Scientist: The target is a deazaflavin-dependent nitroreductase from Streptomyces: MAGVLRRDLLLTTRGRKSGLLRRAALAYVRDEDAYVLTASNAGADRHPVWYLNMLATPEVTLQVGAATFPATARPATEAESARLWPEVVAAMPSYAAYRTATTREIPLVLVTPTGRAS

The starting nanobody, numbered sequentially along its chain, is: EVQLVESGGGLVQPGGSLRLSCAASGRTDDISVMAWYRQAPGKGRELVAGIFSTGHTGYADSVKGRFTISRDNAKNTLYLQMNSLRPEDTAVYYCAATTIEISPWGVPREEYFEYWGQGTLVTVSS

Predicted structure:
């Protein structure tokens, strides 16, 4: 839902080619202490840059509201994806259409804090 | 290390057209979203239109059907074609860019934009 002031975060990853830090603004849902992100690129044939970066360097930084903290990212397992996709679609209904509109599997990513907020 | 320079503003009659340009220079390879914002006198700055590196575009409801955002990647230039202009479109128009990857389903928040031009004035008046 465009225009909803909602549950997004800033994810900082290390660029896999440049080594420079890159940020992404992403909607999320919660699963226990993890933040669940969707690696969708809206009809493009390739994964988002942040997804490729976190595969190369899973140590990332999250900013949620005013809090910033270190975290570790990984792709969801097949079982986790099956469990979590309904919650993602419930929170962000447009994602259902994009999931069926692309030939690529859309990964879910679990990002778990590893240290205290600063 | 990204510079944005707007041009094409001016005085136009209601119903007229203008095309704004925004030349981007410097380290432009990592730009994920470019956008036009506008600020009318005494009002806050508002998003007009955005274009993602994927080619996806979005528009404020007030300009849908009248304005078209586009980008020439070879020239690193962002455009805003403004047709059927109204007095309410009078504002300073700003080009903005960010390296932050923004979900196509999200509304880009103004604070996500890292680079801003100086603005170009559009006046729609008889």
């Amino acid at each position: 839902m465009a225009g909803v002031l909602r549950r997004d975060l800033l994810l900082t990853t290390r660029g896999r080619k440049s080594g420079l830090l890159r940020r992404a603004a992403l909607a999320y849902v919660r699963d226990e202490d993890a933040y669940v992100l969707t690696a969708s690129n809206a009809g493009a044939d390739r994964h988002p840059v942040w997804y490729l970066n976190m595969l190369a360097t899973p140590e990332v930084t999250l900013q949620v509201g005013a809090a910033t903290f270190p975290a570790t990212a990984r792709p969801a397992t097949e079982a986790e994806s099956a469990r979590l996709w309904p919650e993602v679609v419930a929170a962000m209904p447009s994602y259902a259409a994009y999931r069926t509109a692309t030939t690529r599997e859309i990964p879910l990513v679990l990002v778990t804090p590893t240290g205290r907020a600063s | 290390e990204v510079q944005l320079v707007e041009s094409g503003g001016g005085l136009v009659q209601p119903g007229g057209s203008l095309r704004l340009s925004c030349a981007a220079s410097g380290r432009t390879d990592d730009i994920s979203v470019m956008a036009w914002y506008r600020q009318a006198p005494g009002k806050g700055r508002e998003l007009v239109a955005g274009i993602f590196s994927t080619g996806h575009t979005g528009y404020a409801d007030s300009v849908k059907g009248r304005f078209t955002i586009s980008r020439d990647n070879a020239k690193n230039t962002l455009y805003l074609q403004m047709n059927s202009l109204r007095p309410e479109d009078t504002a300073v128009y700003y080009c903005a860019a960010t390296t932050i990857e923004i979900s196509p389903w999200g509304v880009p928040r103004e604070e996500y934009f890292e680079y801003w031009g100086q603005g170009t004035l559009v006046t729609v008046s008889s």

Nothing here is measured; all structures and effects on binding are a model's predictions.

What happens in the first trial, with aspartate in place of the binder's Thr99 and lysine in place of Ser103, both in CDR3?

Colleague: It ranks worse, so the starting design remains the parent. Asp99 gains a salt bridge to target Arg23, but Lys103, now against target Pro48, loses serine's backbone hydrogen bond to target Ala25. That pairing may matter more than the added charge attraction.

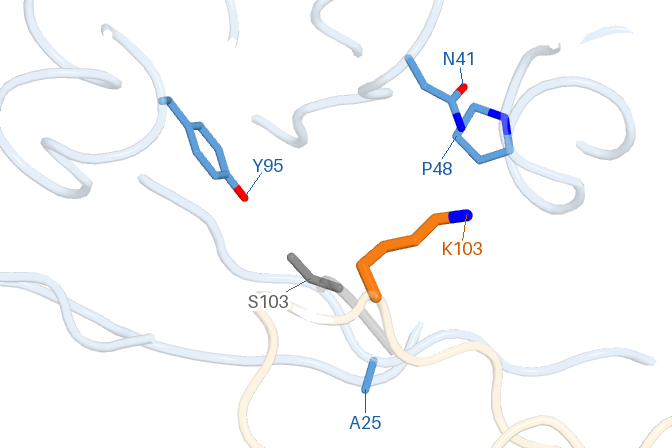
Lysine in place of Ser103 near target Ala25 and Pro48, with the old side chain gray, the new one orange and target residues blue. These views use one predicted model apiece and draw its polar contacts as dashes; the text goes by what most predictions agree on, which may be fewer bonds.

Scientist: And asparagine in place of Ser32 in CDR1, with proline in place of Val107 in CDR3?

Colleague: These are predicted to improve binding, and this becomes the parent. Valine rests against target Ala2, whereas proline's backbone hydrogen-bonds to target Arg6. Position 32 makes no lasting contact either way. Proline may steady the loop, though neither replacement appears alone.

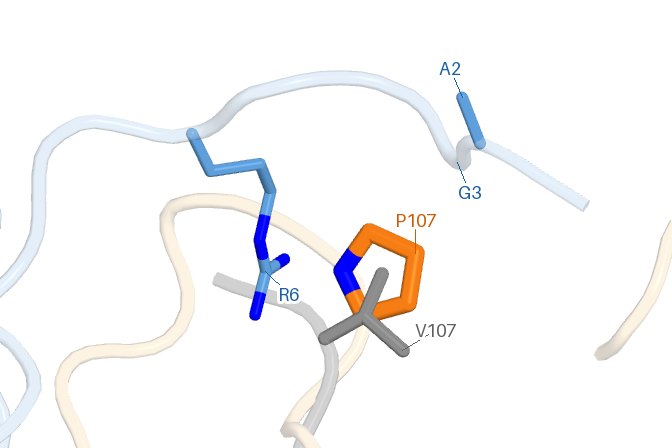
Proline in place of Val107, near target Ala2 and Arg6.

Scientist: What about tryptophan in place of Asp30 in CDR1 and histidine in place of Glu101 in CDR3?

Colleague: The modelled interaction gets weaker. Trp30 lies against target Arg22 but cannot keep aspartate's salt bridge. His101 preserves the backbone pairing with target Arg23 and Ala25, yet loses glutamate's hydrogen bonds to the backbone of target Val49 and Trp50. Those residues begin a helix, where exposed amides generally welcome a carboxylate.

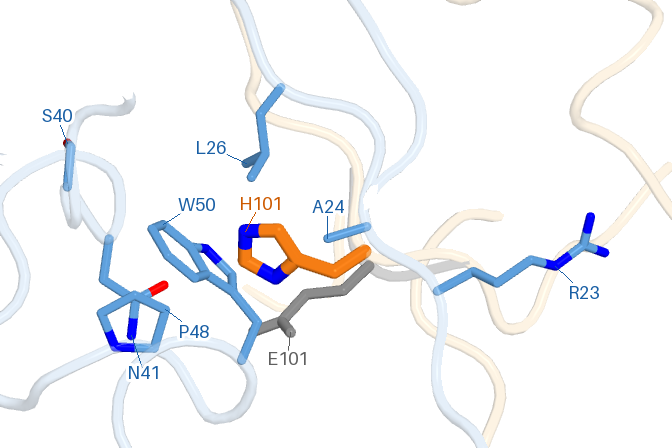
Histidine in place of Glu101, near target Ala24 and Trp50.

Scientist: Next, alanine in place of His56 in CDR2, phenylalanine in place of Glu101, and tyrosine in place of both Trp105 and Pro107?

Colleague: This is a poorer predicted binder. Phe101 reaches target Leu26 but cannot hydrogen-bond to the helix. Ala56 lets go of target Ala42, Tyr105 retains only target Tyr95 among tryptophan's partners, and Tyr107 loses the bond to target Arg6. Any of these losses could contribute.

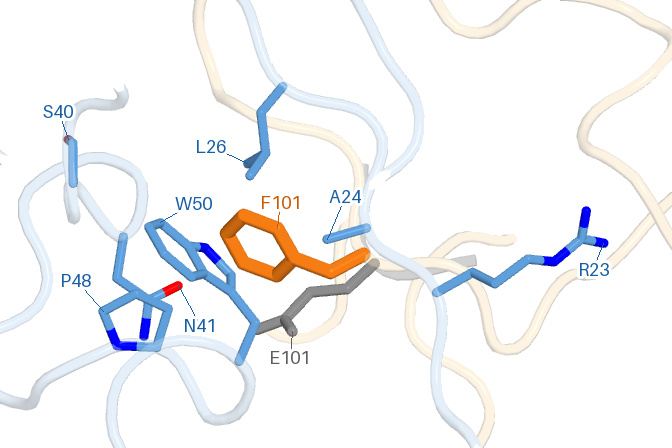
Phenylalanine in place of Glu101, near target Leu26, Pro48 and Trp50.

Scientist: Suppose CDR3 has valine in place of Ile100, lysine in place of Gly106, and leucine in place of both Glu101 and Pro107?

Colleague: It ranks far worse, and the binder shifts position. The shorter Val100 no longer reaches target Leu10, Leu101 gives up the helix bonds, and neither Lys106 nor Leu107 finds a stable partner. Binder Ser103 also unpairs from target Ala25, suggesting that several anchors fail together.

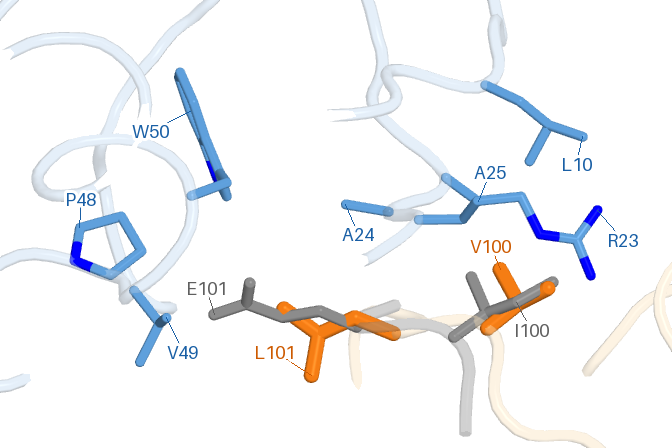
Leucine in place of Glu101 and valine in place of Ile100, near target Leu10, Ala24 and Trp50.

Scientist: How about tryptophan in place of Arg109 and glutamine in place of Glu114, further along CDR3?

Colleague: They are predicted to diminish binding. The salt bridges from Arg109 to target Asp8 and from Glu114 to target Arg23 disappear, and the neutral replacements make little contact. These target sites seem to prefer complementary charges.

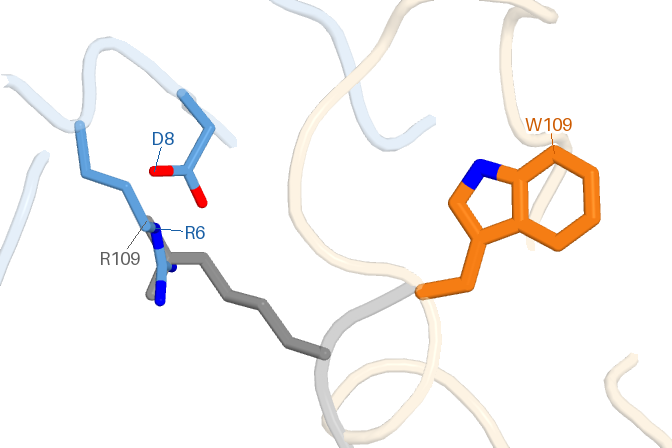
Tryptophan in place of Arg109, near target Arg6 and Asp8.

Scientist: What follows from threonine in place of Glu101, lysine in place of Ser103, serine in place of Trp105 and arginine in place of Tyr112?

Colleague: The modelled interaction gets much weaker. The binder cannot be placed reliably, so its new contacts are unknown. Plausibly it suffers from losing glutamate's helix bonds along with the aromatic rings covering target Tyr95 and Leu10.

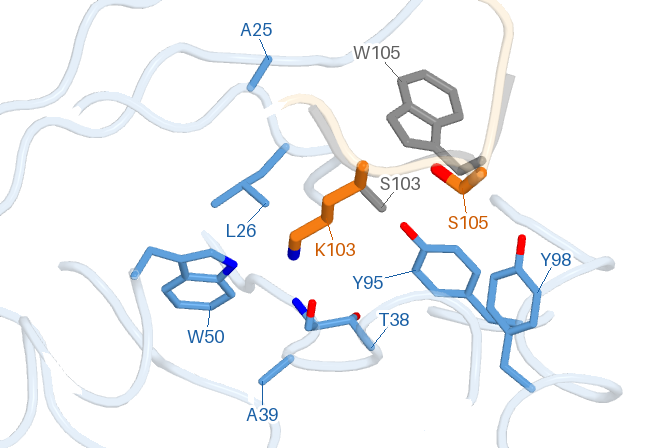
Serine in place of Trp105 and lysine in place of Ser103, overlaid on the parent's pose near target Ala25, Leu26 and Tyr95.

Scientist: And phenylalanine in place of Trp105, with tryptophan in place of Tyr112?

Colleague: That ranks better and becomes the parent. Phe105 keeps tryptophan's partners and adds target Leu26. Trp112 trades a hydrogen bond to target Asp8 for close packing there, while still covering target Leu10 and Ala25. Binder Ile102 now meets that alanine too. Together, the replacements appear to fit the target's strands more snugly.

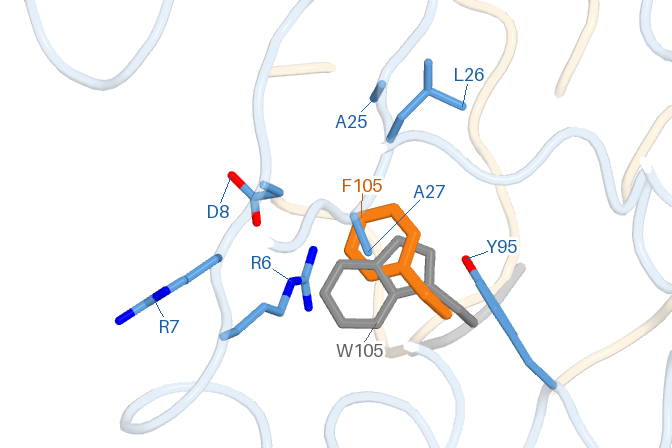
Phenylalanine in place of Trp105, near target Leu26, Ala27 and Tyr95.

Scientist: What of leucine in place of Ile102, histidine in place of Gly106, glutamine in place of Pro107 and phenylalanine in place of Arg109?

Colleague: It is a far poorer predicted binder. His106 gains contact with target Arg6 and Ala27, but Leu102 only grazes target Ala25, Gln107 drops the bond to target Arg6, and Phe109 forfeits the salt bridge to target Asp8. The losses apparently outweigh the gain.

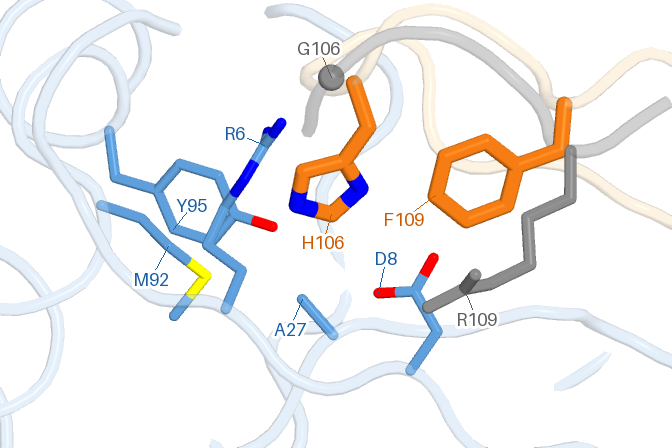
Histidine in place of Gly106 and phenylalanine in place of Arg109, near target Arg6, Asp8 and Ala27.

Scientist: Then isoleucine in place of Pro104 and alanine in place of Glu110?

Colleague: The ranking is about the same, so the parent stays. Proline touches target Ala42 and hydrogen-bonds through its backbone to target Tyr98; isoleucine instead lies by target Arg6, Asp8 and Ala25 through Ala27. This looks like an even exchange. Position 110 has no steady partner before or after.

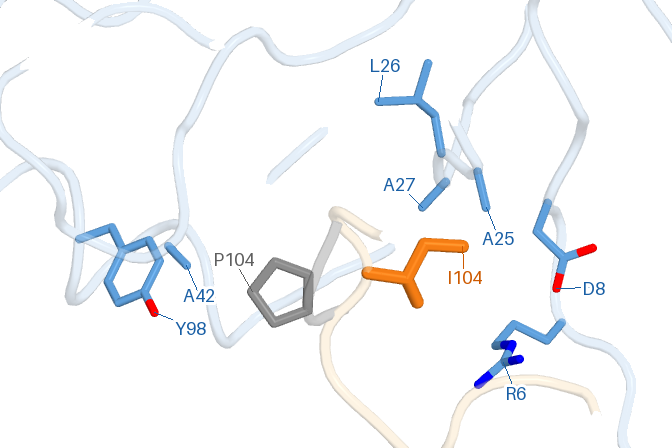
Isoleucine in place of Pro104, near target Leu26, Ala42 and Tyr98.

Scientist: How does it fare with methionine in place of both Thr54 in CDR2 and Ser103, valine in place of Phe105 and tyrosine in place of Arg109?

Colleague: This set is predicted to impair binding. Met54 adds contact with target Arg46. Met103 keeps the backbone pairing but loses target Leu26 and Tyr95. The small Val105 touches target Met92 and Tyr95 while leaving the strands, and Tyr109 lacks the salt bridge. Lost packing and charge pairing may both count.

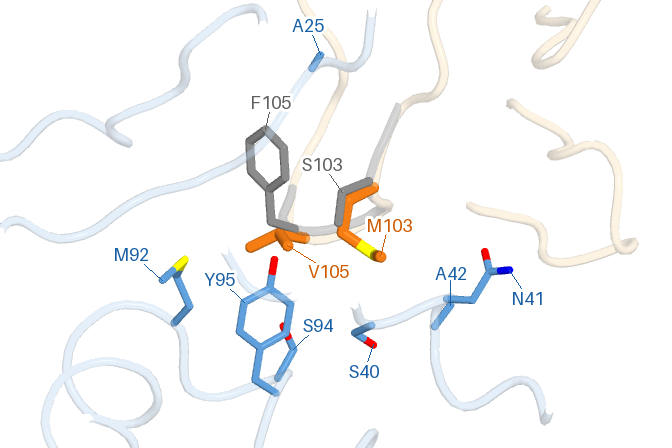
Valine in place of Phe105 and methionine in place of Ser103, near target Asn41, Met92 and Tyr95.

Scientist: And histidine in place of Pro104, asparagine in place of Phe105, glycine in place of Pro108 and lysine in place of Arg109?

Colleague: It ranks worse. Lys109 preserves the salt bridge to target Asp8, and His104 meets target Tyr95. Asn105, however, exchanges phenylalanine's broad contacts for target Tyr98 alone. Reduced hydrophobic coverage is a likely cost, and glycine may loosen the loop.

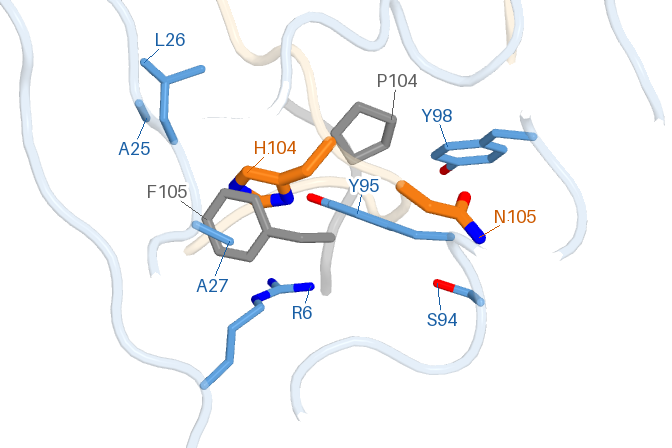
Asparagine in place of Phe105 and histidine in place of Pro104, near target Tyr95 and Tyr98.

Scientist: What about isoleucine in place of Pro104 again, now with glutamate in place of Gly106?

Colleague: Predicted binding is essentially unchanged, and the parent is kept. Ile104 settles against target Leu26 and Ala27, and Glu106 against target Arg6, which glycine only brushes. Binder His56, Glu101 and Ile102 each lose some contact, perhaps cancelling those gains.

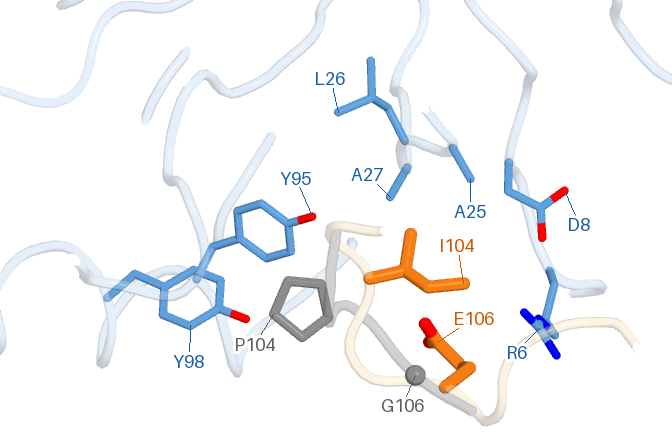
Isoleucine in place of Pro104 and glutamate in place of Gly106, near target Arg6, Leu26 and Ala27.

Scientist: And aspartate in place of Ile100, with methionine in place of Glu101?

Colleague: They are predicted to diminish binding sharply. No trustworthy arrangement emerges, so only the parent's contacts offer clues. Aspartate would bring charge to the nonpolar patch of target Leu10, Ala24 and Ala25, while methionine lacks the carboxylate that holds the helix.

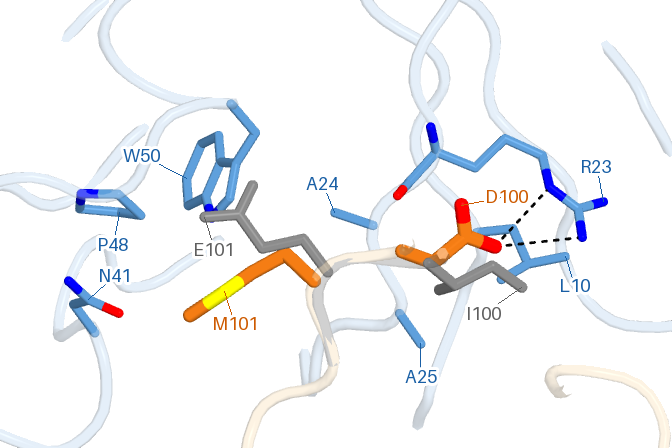
Methionine in place of Glu101 and aspartate in place of Ile100, near target Leu10, Ala24 and Trp50.

Scientist: What happens with tyrosine in place of Phe52 in CDR2, isoleucine in place of both Pro104 and Phe105, and leucine in place of Gly106?

Colleague: The modelled interaction gets stronger, and these replacements are kept. Leu106 covers target Asp8 and Ala25 through Ala27, largely where Phe105 sits in the parent. Ile105 retains target Ala27 and Tyr95 and adds Met92 and Tyr98, while Ile104 nestles against target Ala42 and Tyr98. Position 52 has no persistent contact either way. The aliphatic side chains seem to share a wider hydrophobic surface, though none can be credited alone.

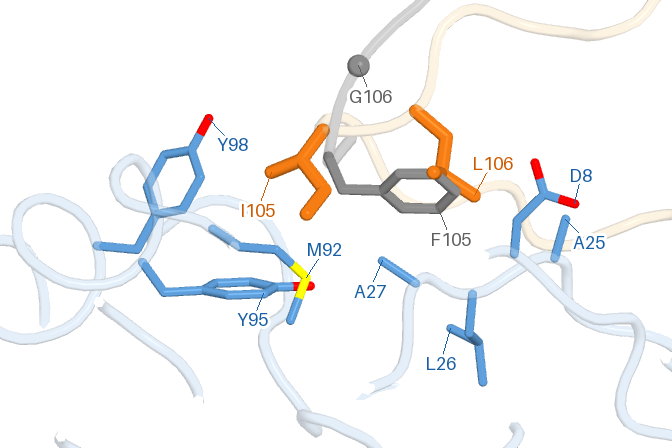
Isoleucine in place of Phe105 and leucine in place of Gly106, near target Leu26, Met92 and Tyr95.

Scientist: Which design is best overall?

Colleague: That one, which ranks far better than the start and has a confidently predicted interface. It carries Asn32, Tyr52, Ile104, Ile105, Leu106, Pro107 and Trp112: EVQLVESGGGLVQPGGSLRLSCAASGRTDDINVMAWYRQAPGKGRELVAGIYSTGHTGYADSVKGRFTISRDNAKNTLYLQMNSLRPEDTAVYYCAATTIEISIILPPREEWFEYWGQGTLVTVSS

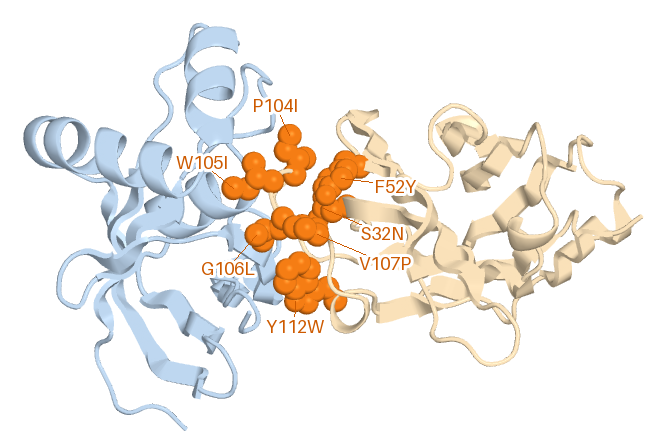
The final complex, with the target pale blue, the binder pale orange and side chains that differ from the start as orange spheres.

Scientist: So what does this target want from a binder?

Colleague: The predictions favor a CDR3 that pairs its backbone with target Arg23 and Ala25, with hydrophobic Ile100 against the strands, Glu101 bonded to the helix start, and a small serine at 103. They favor substantial nonpolar side chains at binder positions 104 to 106 and 112, and proline at 107. Around these, binder Asp30, Arg109 and Glu114 complement target Arg22, Asp8 and Arg23, respectively.

They argue against replacing Glu101, putting charge at 100, lengthening 103, making 105 small or polar, or trading salt bridges for aromatic bulk. Since every trial combines replacements, each preference remains an inference.